# Tuning a minibinder for NAD(P)H-dependent oxidoreductase subunit E

The target is NAD(P)H-dependent oxidoreductase subunit E from Bacillota, possibly a single domain of it.

Target sequence: MKIEICVGSSCTMMSAMNILDYFEDWAENMRERAEEAEVEIEEIEVIPIKCRRNCKGAYDASPVVYINGEIIENANNDKILEEIFKVYDFKGLM

Starting design: SELPFEKELREFLIDMAEFIIERKKKDPNIKFDLEEILEQIKKNIKHMAREYLGLDLSDDDFTLILEIDKDNNVLFYVKFKSGAEVYVYVRAN

The 93-residue binder rests two helices against the target. The first, carrying F12, M16 and F19, covers target residues S9 to M13. The second, carrying Q40, K43 and N44, lies along the target's M17 and its neighbors. All structures and binding effects described here are computed, not measured.

## D15->Q and I37->F

Binder D15 grazes the target's S9, and I37 rests against its M13. Applied to the starting design, these mutations are predicted to be detrimental to binding. No reliable pose emerges, so contacts cannot explain why.

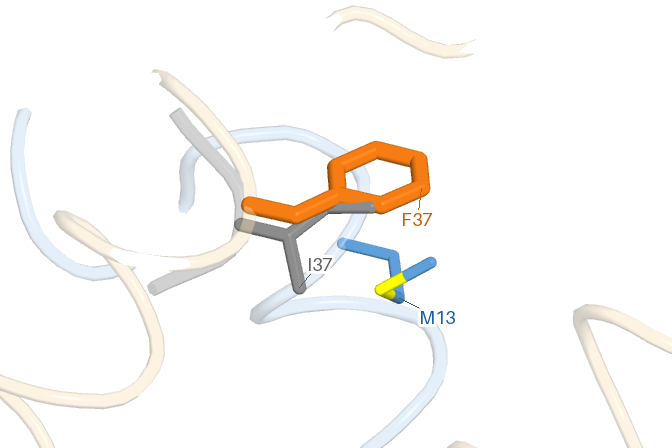
I37->F beside target M13, with the old side chain gray, the new one orange and the target blue. These views use one predicted model apiece and draw its polar contacts as dashes; the text follows the consensus of the predictions, so the two can differ.

## M16->A and N44->K

Binder M16 contacts the target's S9, T12 and M13. N44 touches target M17 and hydrogen-bonds to T12 and the V7 backbone. Predicted affinity is greatly improved, and this design becomes the current lead.

A16 touches only M13, and K44 gives up the T12 bond. Binder F19 gains target M14, while I41 gains M13 and F32 loses it. The smaller alanine may let the helices settle differently, though either mutation could be responsible.

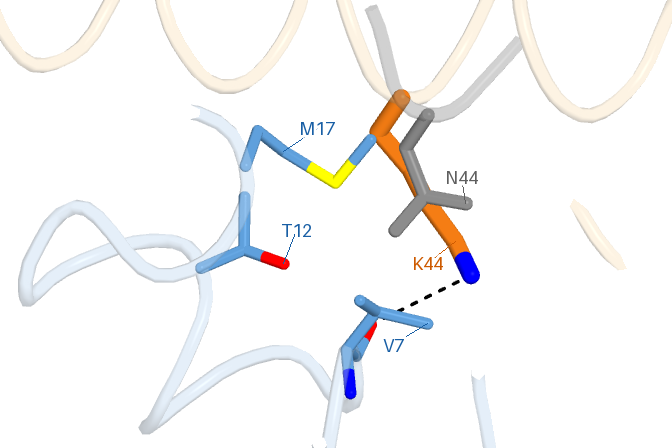
N44->K with target V7, T12 and M17.

## K43->H and K44->W

Both lysines touch the target's M17. K43 also hydrogen-bonds to its N18 and forms a salt bridge with D21, while K44 bonds to the V7 backbone. Once these mutations are in, affinity is expected to be lower.

H43 loses N18 and only hydrogen-bonds and packs with D21. W44 adds packing on V7, but binder F12 loses its backbone bond to target S9, perhaps because the bulky indole shifts the fit.

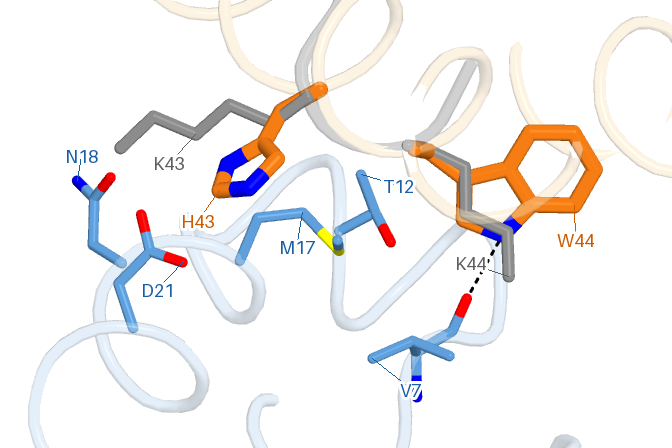
K44->W and K43->H with target V7, M17, N18 and D21.

## F12->W and Q40->L

Binder F12 covers the target's G8, S9 and T12. Q40 hydrogen-bonds to target N18 and the M17 backbone. Owing to these mutations, the modelled complex weakens sharply, leaving no dependable pose. Leucine cannot form the amide's bonds, and tryptophan may be too large.

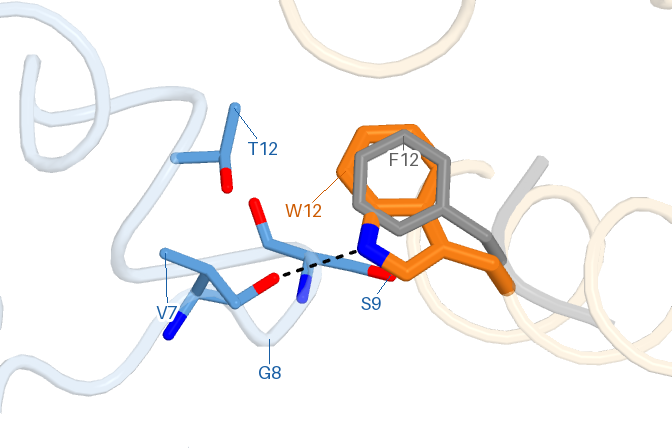
F12->W with target G8, S9 and T12.

## E6->L and H47->L

Binder E6 has no lasting target contact, while H47 lies against the target's M17 and P48. The predicted effect on affinity is strongly beneficial, making this the current lead.

L6 stays off the interface, L47 keeps the same partners, and binder K44 loses its M17 contact. Leucine plausibly suits this nonpolar patch better than histidine, although L6 could contribute indirectly.

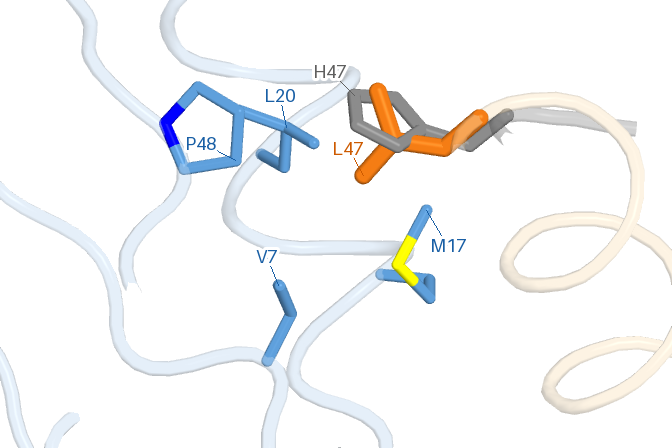
H47->L with target V7, M17, L20 and P48.

## I37->R and L47->T

Binder I37 touches the target's M13, and L47 spans its M17 and P48. There is reason to expect that these mutations make binding much weaker.

R37 adds hydrogen bonds to S15 and the M13 backbone, but T47 no longer reaches M17. The polar gains apparently cannot offset lost hydrophobic cover or a charge beside M13.

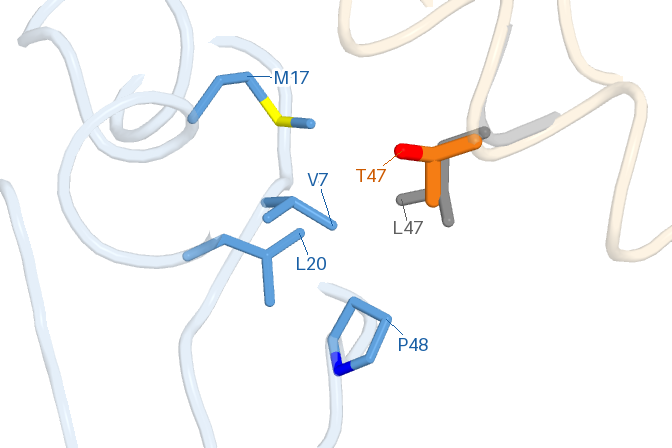
L47->T with target M17 and P48.

## I20->K and Q40->R

Binder I20 adjoins the target's M13. Q40 fits against its T12, S15 and M17, bonding to N18 and the M17 backbone. This pair is predicted to be highly detrimental to binding.

K20 still touches M13, but R40 trades the glutamine's bonds for one to the M13 backbone. Binder E36 and K43 also lose their hydrogen bonds to the target, suggesting that arginine disrupts a shared network.

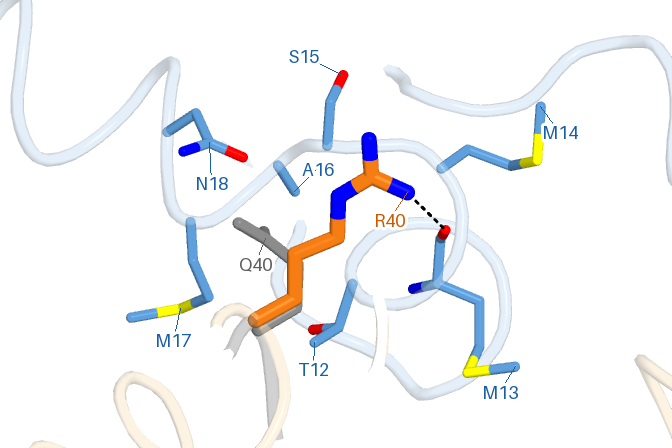
Q40->R with target M13, S15, M17 and N18.

## Q40->H and L47->V

Binder Q40 bonds to the target's M17 backbone and N18, and L47 covers M17 and P48. Predicted affinity is severely compromised, and the pose is uncertain. Histidine may not match glutamine's bonding geometry, and valine may be too short.

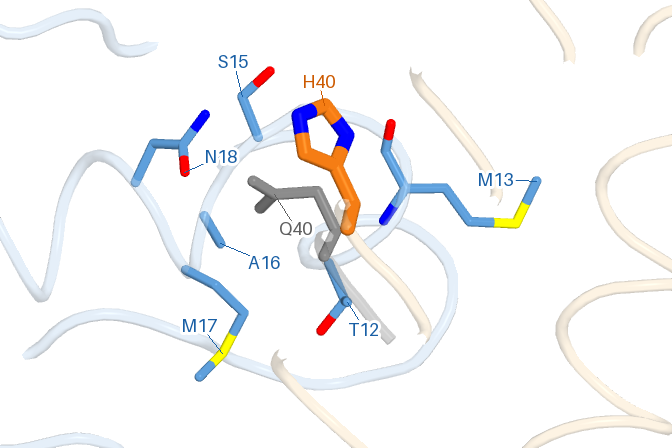
Q40->H with target S15, M17 and N18.

## I37->Y and K43->E

Binder I37 contacts the target's M13, while K43 engages its M17, N18 and D21. With both mutations in place, affinity is expected to be essentially unchanged, so the current lead stands.

Y37 keeps M13, and E43 keeps only M17. The salt bridge to D21 therefore seems dispensable, unless tyrosine compensates.

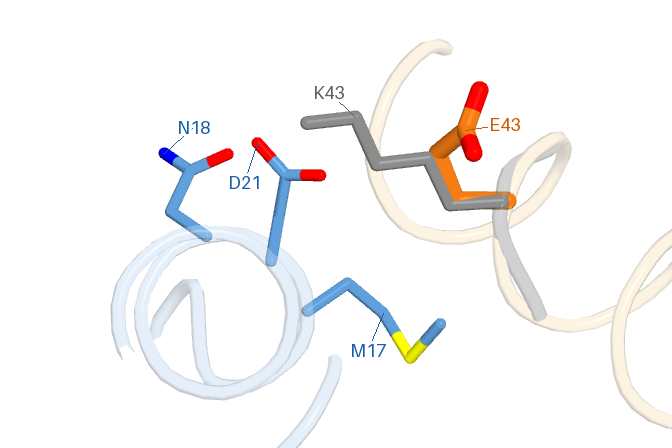
K43->E with target M17, N18 and D21.

## I20->L and Q40->R

Binder I20 sits against the target's M13, and Q40 bonds to its N18 and M17 backbone. The modelled complex weakens greatly.

L20 retains M13. R40 again turns to the M13 backbone, and binder E36 loses its bonds to target S15 and N18. The same disruption alongside a conservative change at position 20 points to arginine as the likely cause.

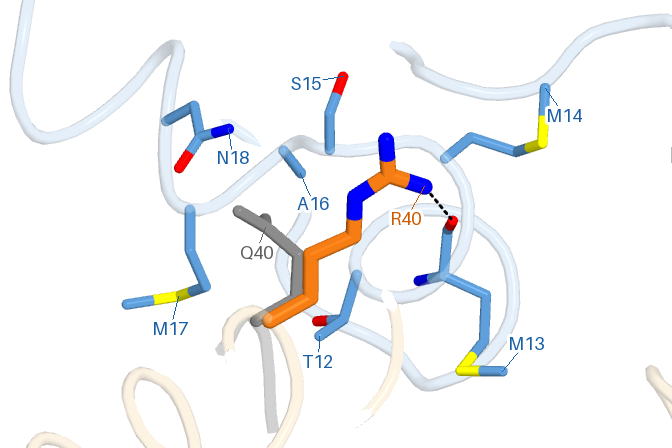
Q40->R with target M13, S15, M17 and N18.

## R23->K and I30->K

Binder R23 brushes the target's M14, Y59 and D60, while I30, in a loop, makes no persistent contact. No real effect on affinity is expected, and neither mutation is kept.

Salt bridges appear from K23 to target D60 and from binder E18 to target K56. At the rim, water probably competes away their benefit.

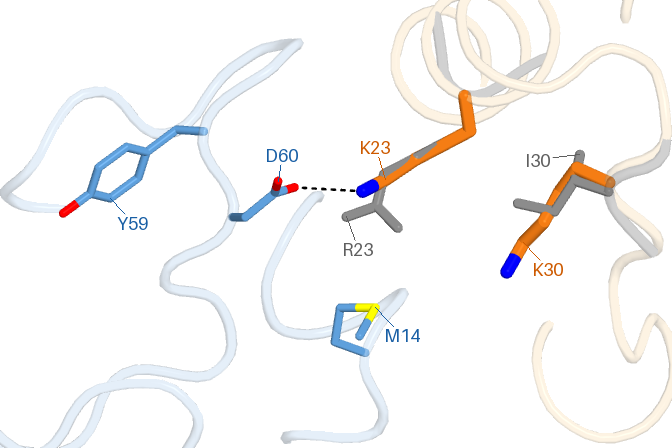
R23->K and I30->K with target M14, Y59 and D60.

## F12->M and R23->F

Binder F12 lies over the target's G8, S9 and T12, and R23 skims its M14, Y59 and D60. There is reason to expect far weaker binding from this pair.

F23 packs against Y59, but M12 only grazes S9, which binder D15 now engages. The flat ring probably covers this small-residue surface better than a flexible chain.

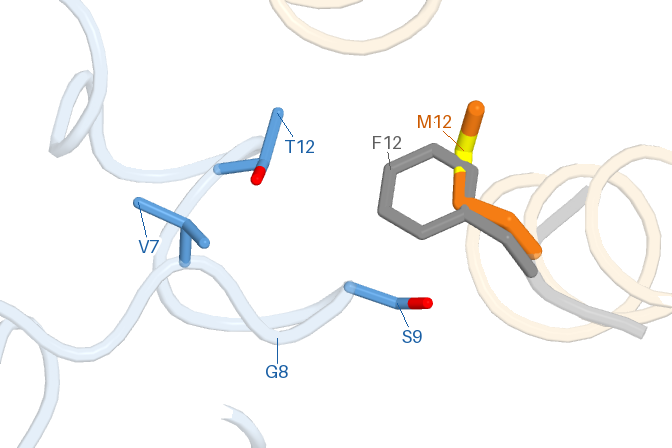
F12->M with target G8, S9 and T12.

## F12->R and I37->P

Binder F12 packs over the target's G8, S9 and T12, and I37 meets its M13. Applied to the current lead, these mutations are predicted to be very detrimental.

R12 keeps the backbone bond to S9 but none of the packing. P37 still touches M13, yet proline may distort the helix, so either could be costly.

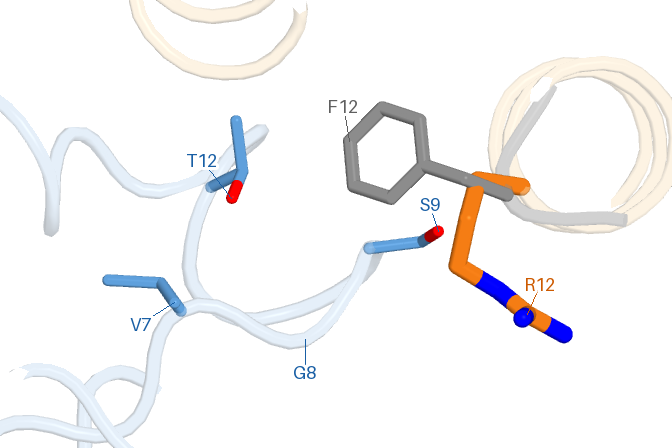
F12->R with target G8, S9 and T12.

## D15->L and I41->Q

Binder D15 lightly touches the target's S9, and I41 presses against its M13. Predicted affinity is heavily compromised.

L15 remains marginal, Q41 only skims T12 and M13, and binder A16 also loses M13. A polar amide likely loosens the hydrophobic cluster around this methionine.

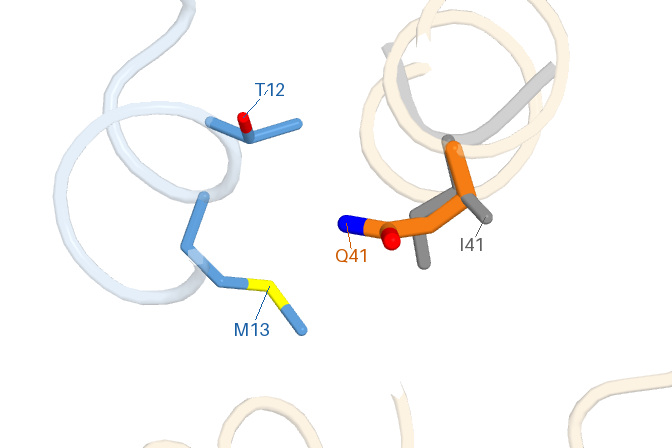
I41->Q with target T12 and M13.

## F19->Y and E36->T

Binder F19 contacts the target's S10, M13, M14 and Y59, while E36 hydrogen-bonds to its S15 and N18. Once both are mutated, affinity is expected to be lower.

Y19 loses M14, T36 makes neither bond, and binder A16 loses M13. Threonine is probably too short, and the added hydroxyl may disturb the ring's seating.

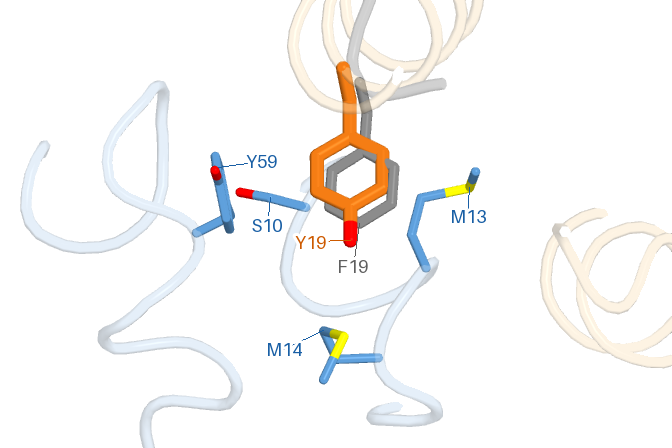
F19->Y with target S10, M13, M14 and Y59.

## K44->H and E51->Q

Binder K44 touches the target's V7 and bonds to its backbone, while E51 has no consistent partner. The modelled complex holds about as before, and the current lead stays.

H44 preserves the V7 contacts, suggesting that a full positive charge is unnecessary here. Q51 just reaches target P48.

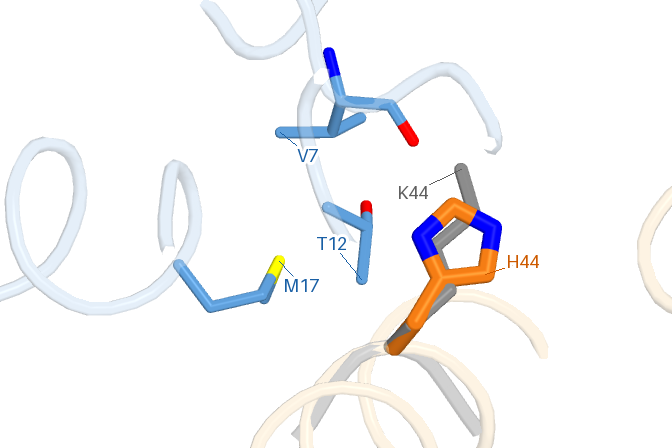
K44->H with target V7, T12 and M17.

## D15->G and E51->Q

Binder D15 grazes the target's S9, and E51 has no stable contact. The predicted effect on affinity is beneficial, and this becomes the current lead.

G15 only brushes S9, as Q51 does target P48, so contacts do not explain the gain. The previous neutral result with Q51 hints at glycine without isolating it.

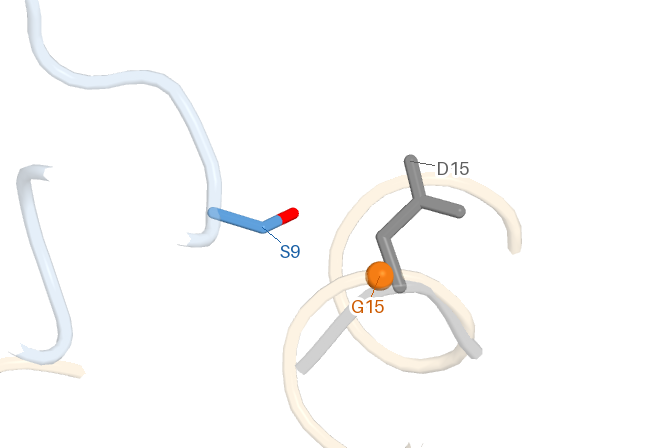
D15->G with target S9.

## What the target wants

This last design is the best overall, predicted to bind far better than the start through a confidently modelled interface. It carries E6->L, D15->G, M16->A, N44->K, H47->L and E51->Q.

Final design: SELPFLKELREFLIGAAEFIIERKKKDPNIKFDLEEILEQIKKKIKLMARQYLGLDLSDDDFTLILEIDKDNNVLFYVKFKSGAEVYVYVRAN

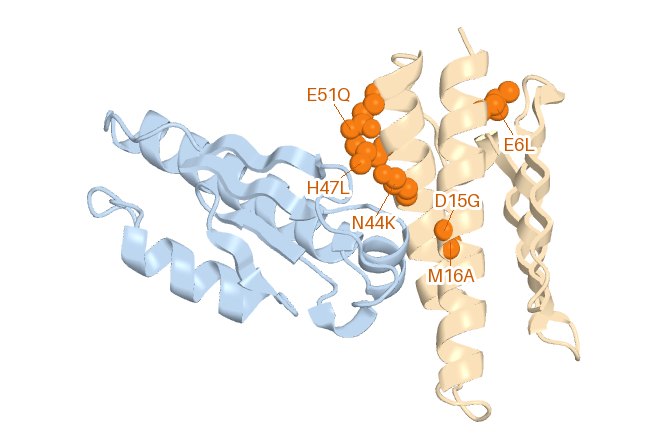
The final complex, with the target pale blue, the binder pale orange and changed side chains as orange spheres.

The predictions favor nonpolar cover for the target's M13 from binder A16, F19, I20, I37 and I41, with tyrosine apparently tolerated at 37. They favor phenylalanine at binder position 12 over the target's G8, S9 and T12, and leucine at 47 across its M17 and P48. Between these patches, binder Q40 and E36 supply hydrogen bonds around target S15, M17 and N18, and lysine or histidine at 44 reaches the V7 backbone.

Because mutations come in pairs, each preference is an inference. The predictions argue against replacing the binder's F12 or Q40, shortening E36 or L47, putting proline in the second helix, or adding polar groups around target M13. Extra salt bridges at the rim appear to offer little.